# Swapping side chains on a nanobody against a grass resistance domain

The target is the N-terminal domain of a disease resistance protein from the grass family, Poaceae. The site is an almost entirely helical surface, where small and hydrophobic side chains sit among charged ones.

Target sequence: MEAALVTVATGVLKPVLGKLATLLGDEYKRFKGVRKEIRSLTHELAAMEAFLLKMSEEEEDLNVQDKVWMNEVRELSYDMEDAIDDFMQSVGDKEEKPDGFIDKIKSIL

Starting nanobody: QVQLQESGGGLVQAGGSLRLSCAASGSTISGSMVTWYRQAPGKQREWVATMSPSGDKAYASSVEGRFTLSRDNAKNTVYLQMNSLKPEDTAVYYCNLYVDEENYWGQGTQVTVSS

Backbone model:
Amino acid sequence: MEAALVTVATGVLKPVLGKLATLLGDEYKRFKGVRKEIRSLTHELAAMEAFLLKMSEEEEDLNVQDKVWMNEVRELSYDMEDAIDDFMQSVGDKEEKPDGFIDKIKSIL
Amino acid sequence: QVQLQESGGGLVQAGGSLRLSCAASGSTISGSMVTWYRQAPGKQREWVATMSPSGDKAYASSVEGRFTLSRDNAKNTVYLQMNSLKPEDTAVYYCNLYVDEENYWGQGTQVTVSS
Repeated sequence: MEAALVTVATGVLKPVLGKLATLLGDEYKRFKGVRKEIRSLTHELAAMEAFLLKMSEEEEDLNVQDKVWMNEVRELSYDMEDAIDDFMQSVGDKEEKPDGFIDKIKSIL
Repeated sequence: QVQLQESGGGLVQAGGSLRLSCAASGSTISGSMVTWYRQAPGKQREWVATMSPSGDKAYASSVEGRFTLSRDNAKNTVYLQMNSLKPEDTAVYYCNLYVDEENYWGQGTQVTVSS
């Protein structure tokens, strides 16, 4: 089992899920036009994490395809976190266009 | 050192309510991320709800409006209030604590909703 890859992938997904929960909270309620997309993204990433955690409980060796997928999950998680951080910072100081944020998220996925 | 104990599961009639507790020791839940998952027989583990470190809450669409997260820092416990329960909510419910870049799990608590 490649426990290090699974641990890294889950470790980067968790902060993203936390930030998505923050975006769905009261502080960001005014961005209703993107709320459905943020909830859908939360579901997708939570499902990815649940699957990764199940894989870490098994003793089977990871095939090449699983390793590639886990690296892809890790990279998209970093890009996603950066996009969310940029959005949160911009909104806190200035007007921000929610369409641009959703387009960026979709391009990462 | 960090340990989680879920409690509050049980058998309940459809339309009823249960409150699940996730009590932590060895770490504080204030400022931590707490997530509830559930797993029904023959299904994959499913996300239910997340409380962010700042206390913001997100819910799966299947439970939003019926389930409510809350936190009691003095008891170091997160609660999941489950109202208007349906047979589809039957599952083992797991609490996850994410703190200091580590994940901690409880052993789960069974919730069974009879029709």

Numbering runs sequentially along each chain, not by an antibody scheme. All structures and binding outcomes here are computed, not measured. At each step, a script makes swaps in the best design so far, called the reference.

The starting binder uses both its variable loops (CDRs) and its framework. Its Tyr37 and Asn96 hydrogen-bond to target Lys14, its Trp47 and Trp105 lie against target His43 and Leu53 respectively, and its Glu64 forms a salt bridge with target Arg39.

Step 1. In CDR2, serine 54 goes to asparagine and alanine 58 to threonine. All told, the variant is predicted to bind more weakly. In the reference, Ser54 grazes target Thr22 and Ala58 rests against target Ala21. Both replacements are larger, but the variant has no reliable placement, so its contacts are unknown. The swaps are dropped.

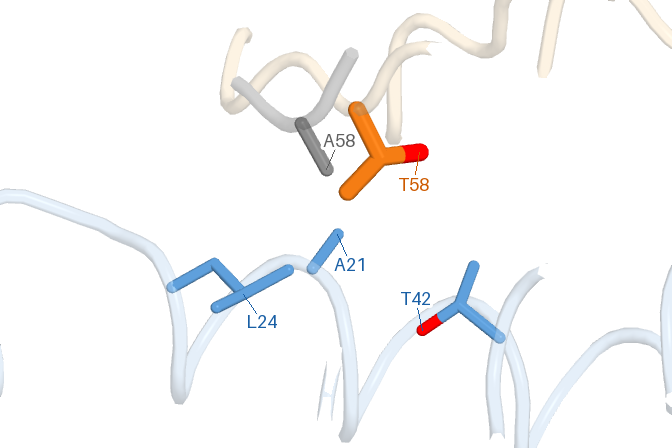
Alanine 58 to threonine near target Ala21, Leu24 and Thr42, with the old side chain gray, the new one orange and target residues blue. Only one of the repeated predictions is pictured each time, with dashes for its possible hydrogen bonds; some don't hold up in repeat predictions, and the text doesn't count them.

Step 2. The swaps are aspartate 56 to serine, lysine 57 to serine and, in CDR3, tyrosine 98 to glutamate. The binder bearing them is expected to stick worse than the reference, which stays. Asp56 lies against target Thr22 and Gly25, while Tyr98 covers target Lys14 and Pro15 and hydrogen-bonds to the Gly11 backbone. Losing that ring could be costly, but no dependable complex emerges to check.

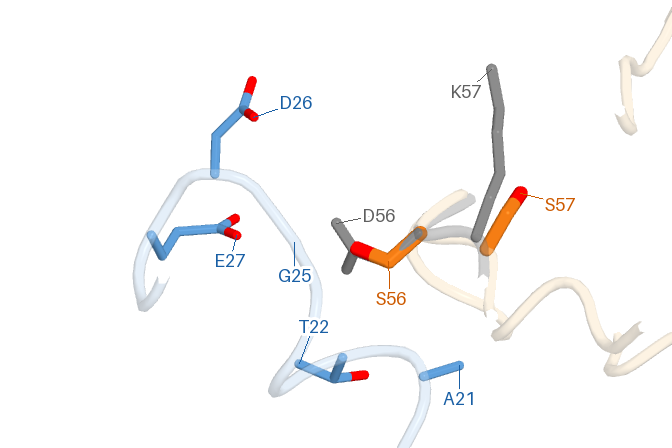
Aspartate 56 and lysine 57 to serine, near target Ala21, Thr22 and Gly25.

Step 3. Introducing methionine 33 to glutamine, tyrosine 98 to tryptophan and glutamate 101 to asparagine raises predicted affinity. In CDR1, Met33 leaned on target Lys14, Leu17 and Gly18; Gln33 instead hydrogen-bonds to the backbone of Lys14 and Gly18. Trp98 gives up the tyrosine's hydrogen bond and lies over target Gly11 and Lys14, while neither residue at 101 makes steady contact. Binder Asp56 also gains a hydrogen bond to target Thr22 and leaves Gly25. Glycines expose a helix's backbone, which plausibly suits both an amide and a flat ring, though no swap is isolated. This becomes the reference.

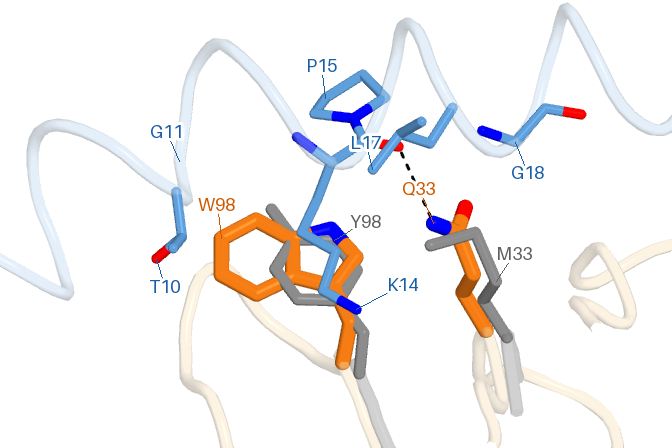
Tyrosine 98 to tryptophan and methionine 33 to glutamine, near target Gly11, Lys14 and Gly18.

Step 4. Serine 52 to asparagine, when placed in the reference, shifts predicted binding favorably. Ser52 simply touched target Gly18. Asn52 keeps that contact and hydrogen-bonds to both the Gly18 backbone and target Thr22, while binder Tyr37 settles against target Ala50. The longer amide seems to reach partners that serine cannot. The swap is kept.

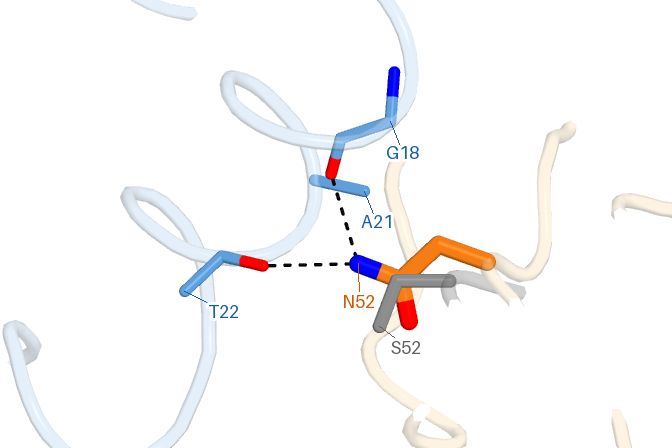
Serine 52 to asparagine beside target Gly18, Ala21 and Thr22.

Step 5. Aspartate 56 goes to tyrosine, lysine 57 to threonine and asparagine 103 to aspartate. All told, the variant is modelled as binding far more weakly. It gives up Asp56, which bonds to target Thr22, and puts a charge where Asn103 meets hydrophobic target Leu53. Either could hurt, but the new arrangement is uncertain. The reference stands.

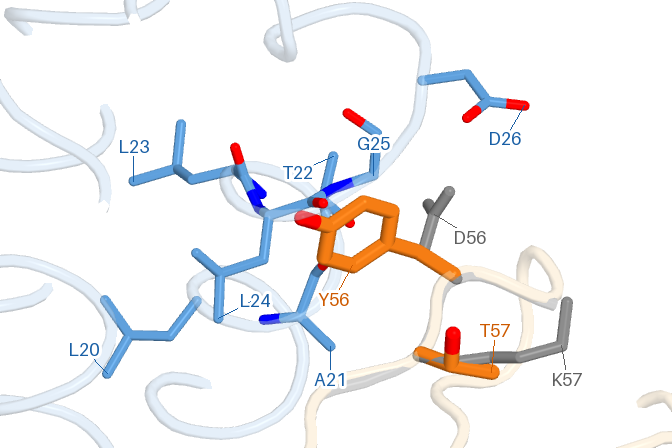
Aspartate 56 to tyrosine and lysine 57 to threonine, overlaid on the earlier pose near target Ala21, Thr22 and Gly25.

Step 6. The binder bearing aspartate 56 to glycine and asparagine 96 to serine is predicted to stick far worse than the reference. Glycine has no side chain to offer target Thr22, and serine may be too short to repeat Asn96's hydrogen bond to target Lys14. The variant cannot be placed with confidence and is set aside.

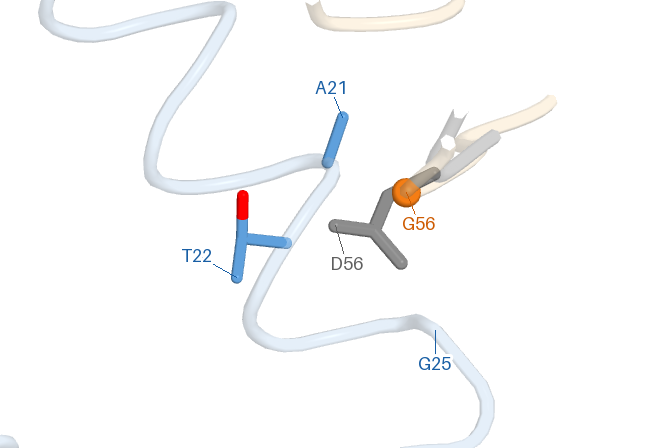
Aspartate 56 to glycine near target Ala21, Thr22 and Gly25.

Step 7. Introducing asparagine 52 to arginine and alanine 58 to tyrosine sharply lowers expected affinity. Asn52 and Ala58 sit close against the target's Gly18 to Thr22 stretch. Much larger side chains may crowd it, and the asparagine's hydrogen bonds are forfeited. No trustworthy structure results, and neither swap is kept.

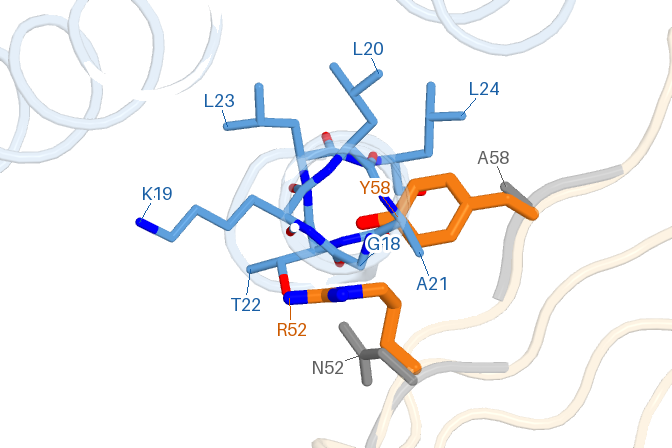
Asparagine 52 to arginine and alanine 58 to tyrosine, overlaid on the earlier pose near target Gly18, Ala21 and Thr22.

Step 8. Aspartate 56 to asparagine, alanine 58 to arginine and asparagine 101 to aspartate, placed together, shift computed binding very unfavorably. Asn101 only skims target Thr7 and Gly11, and the swap at 56 preserves shape. That makes a long, charged arginine beside target Ala21 the natural suspect, though the variant's contacts are unresolved. All are discarded.

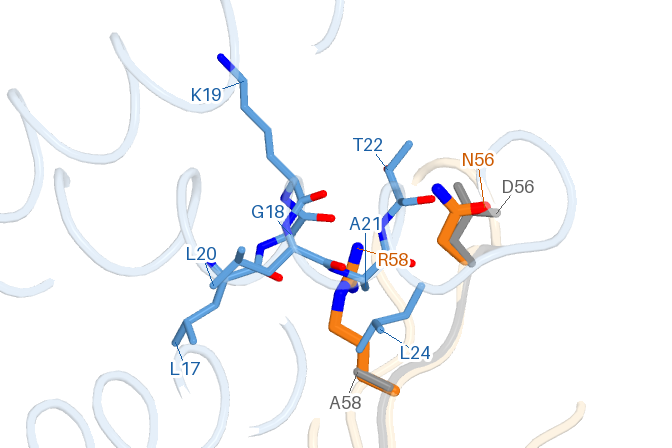
Alanine 58 to arginine and aspartate 56 to asparagine, overlaid on the earlier pose near target Ala21, Thr22 and Leu24.

Step 9. Lysine 57 goes to arginine and asparagine 101 to isoleucine. All told, the variant is predicted to bind far more weakly, and the reference stays. Lys57 only brushes target Ala21 and Leu24, Asn101 is similarly peripheral, and the variant has no credible placement. The contacts do not explain so large a loss.

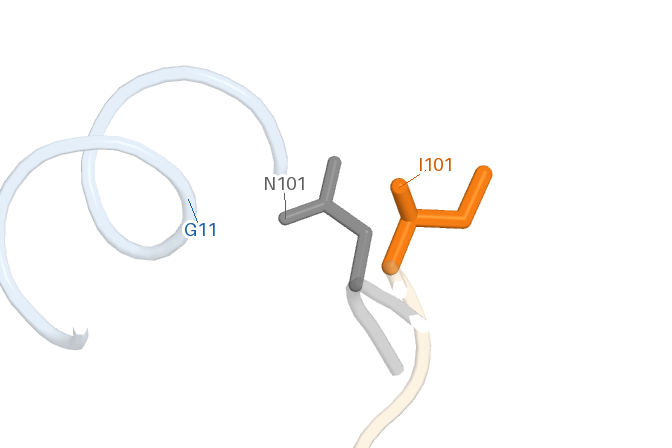
Asparagine 101 to isoleucine, overlaid on the earlier pose near target Gly11.

Step 10. The binder bearing aspartate 56 to tyrosine and alanine 58 to proline is expected to stick far worse. Both original residues touch target Ala21. Tyrosine adds bulk, and proline removes a backbone hydrogen-bond donor, possibly distorting the edge of CDR2. With no firm structure, the effects cannot be separated. Both swaps are dropped.

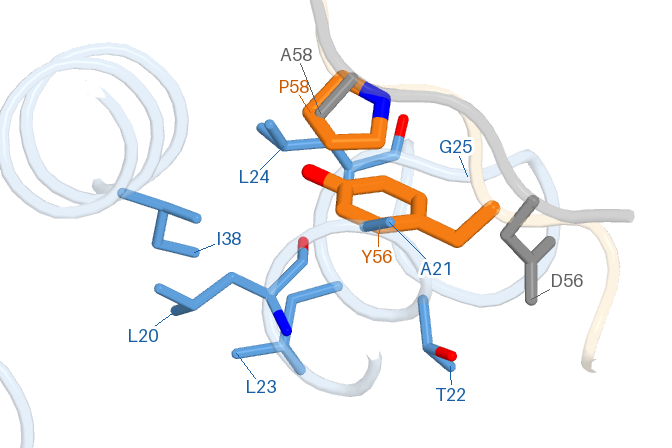
Aspartate 56 to tyrosine and alanine 58 to proline, overlaid on the earlier pose near target Ala21, Thr22 and Leu24.

Step 11. Introducing alanine 58 to isoleucine leaves predicted affinity about the same. Ile58 reaches beyond target Ala21 to Leu24 and Thr42, a largely nonpolar patch suited to a branched hydrocarbon. Binder Tyr37 gains a hydrogen bond to target Lys14, but Asp56 loses its bond to target Thr22. Gains and losses may cancel, and the reference is unchanged.

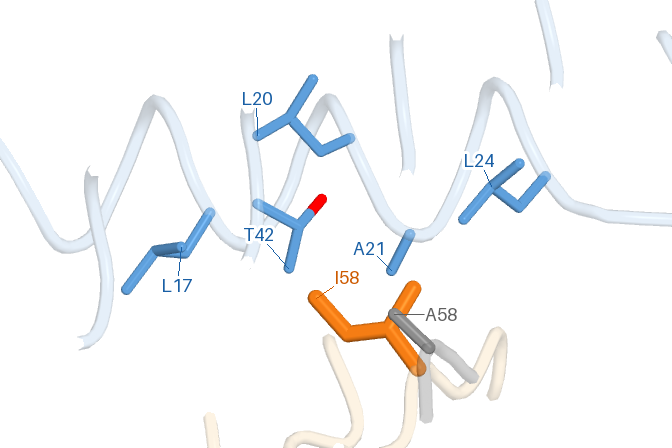
Alanine 58 to isoleucine among target Ala21, Leu24 and Thr42.

Step 12. Aspartate 56 to asparagine, placed alone in the reference, leaves modelled binding about where it was. Asn56 still rests on target Ala21 and Thr22, without the hydrogen bond. Neither that bond nor the negative charge seems essential, which points to the other swaps in step 8. The reference keeps aspartate.

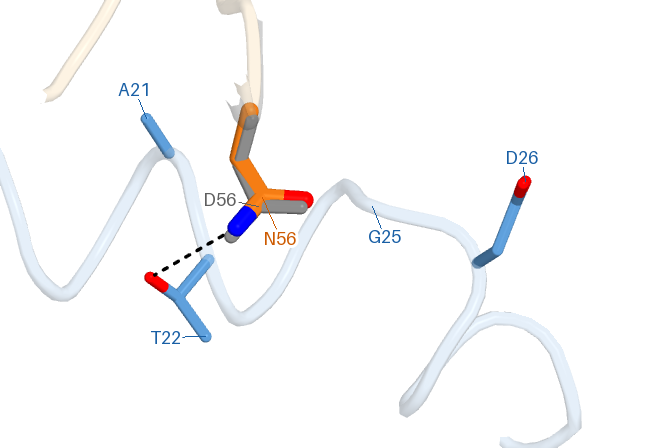
Aspartate 56 to asparagine beside target Ala21 and Thr22.

Step 13. Threonine 50 goes to phenylalanine and asparagine 96 to tryptophan. All told, the variant is computed to bind far more weakly. Thr50 has no steady target contact, but Asn96 hydrogen-bonds to target Lys14. Large rings might remove that bond and prop the surfaces apart, although no convincing complex forms to show it. The swaps are rejected.

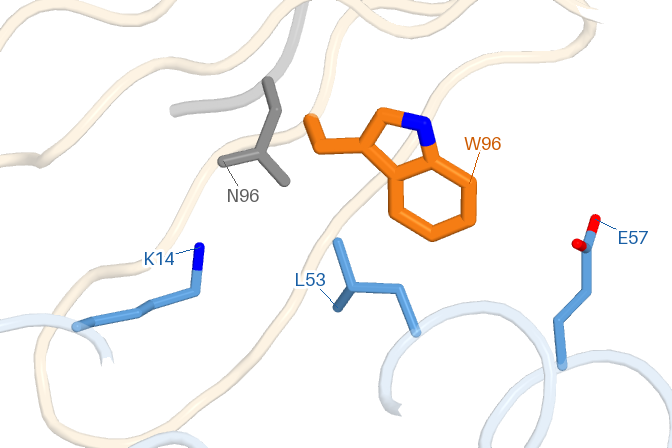
Asparagine 96 to tryptophan near target Lys14, Leu53 and Glu57.

Step 14. The binder bearing alanine 58 to lysine is predicted to stick far worse than the reference, and is dropped. Its placement is uncertain, but this swap stands alone. Since isoleucine fits against target Ala21 and Leu24, the likely trouble is a long, charged side chain in a nonpolar spot, echoing the arginine in step 8.

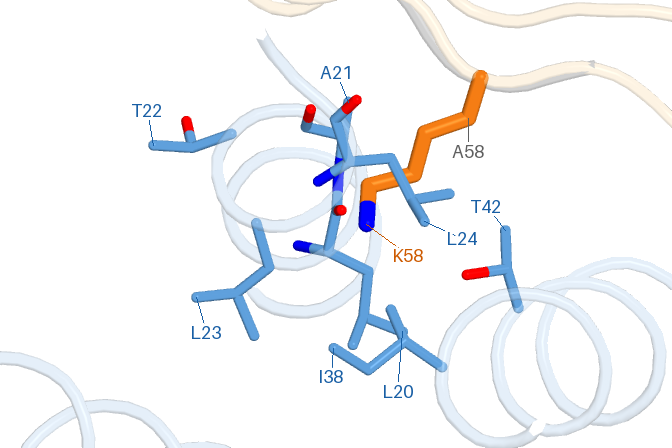
Alanine 58 to lysine, overlaid on the earlier pose near target Ala21, Leu24 and Thr42.

Step 15. Introducing aspartate 56 to alanine, lysine 57 to arginine and tyrosine 59 to tryptophan greatly lowers predicted affinity. Alanine offers target Thr22 no polar group, while Tyr59 had only grazed target Arg39. Arg57 also appeared in step 9, but is never tested alone. The variant's position is unresolved, and the reference holds.

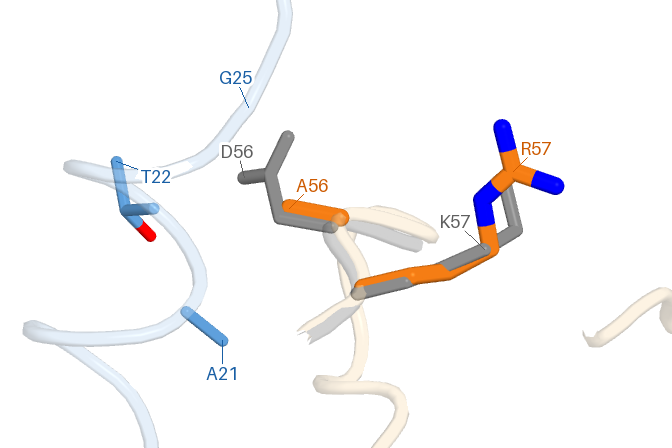
Aspartate 56 to alanine and lysine 57 to arginine, overlaid on the earlier pose near target Ala21, Thr22 and Gly25.

Step 16. Aspartate 56 to tyrosine, when placed in the reference, shifts expected binding very unfavorably. No reliable complex results, so the ring's contacts are unknown. Because asparagine is tolerated, bulk against target Ala21 and Thr22 is a likelier cause than lost charge. This swap could suffice to explain steps 5 and 10, and is not kept.

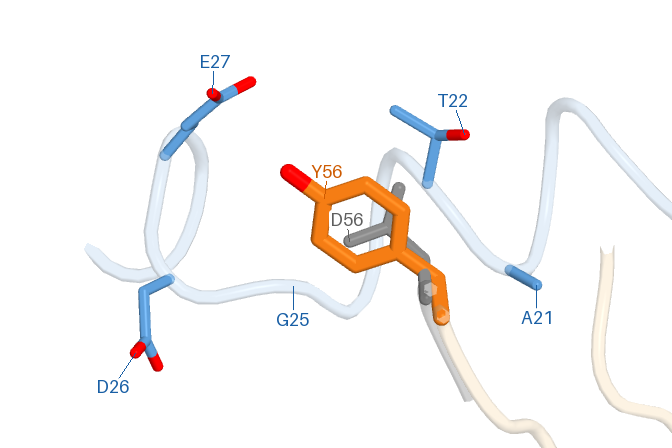
Aspartate 56 to tyrosine near target Ala21, Thr22 and Gly25.

Step 17. Glutamine 33 goes to glutamate and aspartate 56 to leucine. All told, the variant is predicted to bind far more weakly. Gln33 hydrogen-bonds to the backbone of target Lys14, and glutamate's side chain cannot donate such a bond. Leucine resembles aspartate in shape but is nonpolar. Either may matter, and the variant, lacking a dependable placement, is dropped.

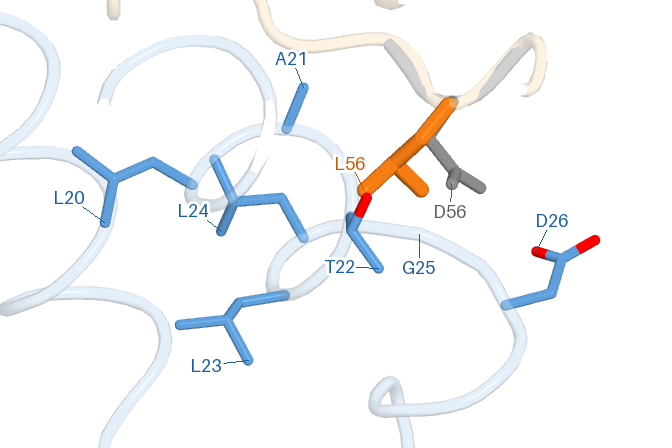
Aspartate 56 to leucine, overlaid on the earlier pose near target Ala21, Thr22 and Leu24.

Step 18. The binder bearing serine 54 to glycine, alanine 58 to isoleucine and asparagine 103 to tryptophan is modelled as sticking better than the reference. Where Asn103 met only target Leu53, Trp103 spreads across Val6, Thr7, Thr10, Leu53 and Ser56. Ile58 again reaches target Leu24 and Thr42, Asp56 again loses its hydrogen bond, and position 54 makes no steady contact. Since isoleucine alone was neutral, the broad ring bridging target helices is the likeliest contributor, though it is not isolated. This becomes the reference.

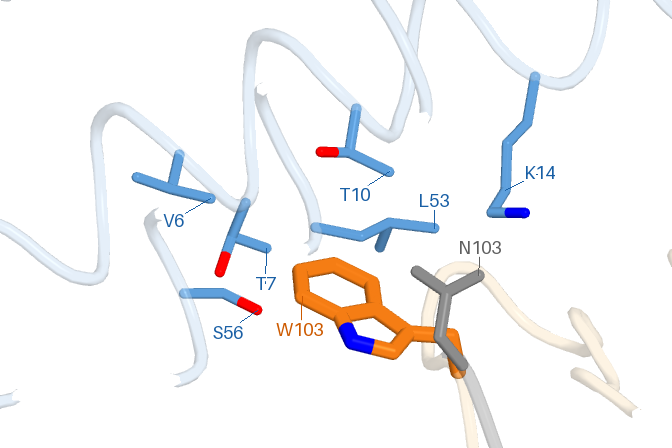
Asparagine 103 to tryptophan among target Val6, Thr7, Thr10, Leu53 and Ser56.

Step 19. Introducing asparagine 101 to glutamine and glutamate 102 to arginine raises predicted affinity. Asn101 skimmed target Thr7 and Gly11, Gln101 skims only Gly11, and neither residue at 102 touches the target steadily. The contacts do not explain the gain, although loop shape or overall charge might. Both swaps are kept.

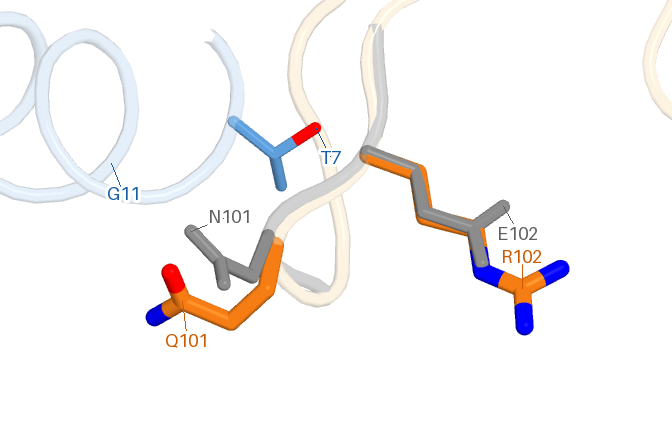
Asparagine 101 to glutamine and glutamate 102 to arginine, near target Thr7 and Gly11.

The design from step 19 is the best overall. It is predicted to bind far better than the start, with moderate confidence in its interface.

Final nanobody: QVQLQESGGGLVQAGGSLRLSCAASGSTISGSQVTWYRQAPGKQREWVATMNPGGDKIYASSVEGRFTLSRDNAKNTVYLQMNSLKPEDTAVYYCNLWVDQRWYWGQGTQVTVSS

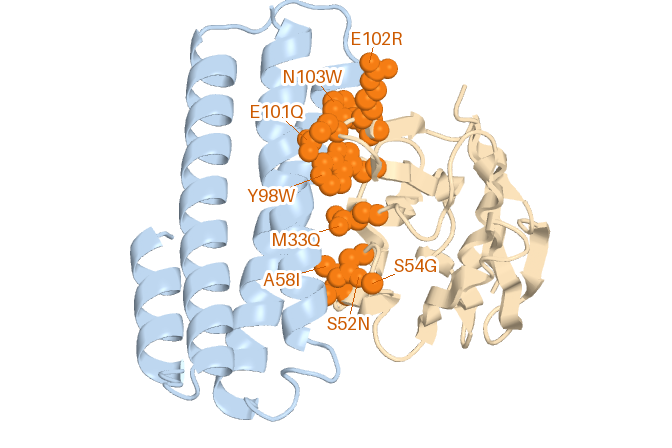
The final complex, with the target pale blue, the binder pale orange and side chains that differ from the start as orange spheres.

For this target, the predictions favor amides along the helix carrying Lys14: binder Gln33 for the Lys14 backbone, Asn96 for Lys14, and Asn52 for Gly18 and Thr22. They also favor broad rings in CDR3, with Trp98 over target Gly11 and Pro15, and Trp103 across Thr7, Thr10 and Leu53. Of the favorable swaps, only Asn52 was tested alone.

The unchanged framework carries much of the rest. Binder Trp47 covers target Thr42, His43 and Ala46, while Tyr37 and Trp105 meet Leu53 and hydrogen-bond to Glu49 and Glu57 respectively. Binder Arg45 and Glu64 form salt bridges with target Glu57 and Arg39.

CDR2 leaves little freedom. The predictions favor compact, polar aspartate or asparagine at 56, and nonpolar alanine or isoleucine at 58. The clearest things to avoid are tyrosine at 56 and lysine at 58. Replacing Asn52, Lys57 or Asn96 also goes with weaker predicted binding, though only ever alongside other swaps.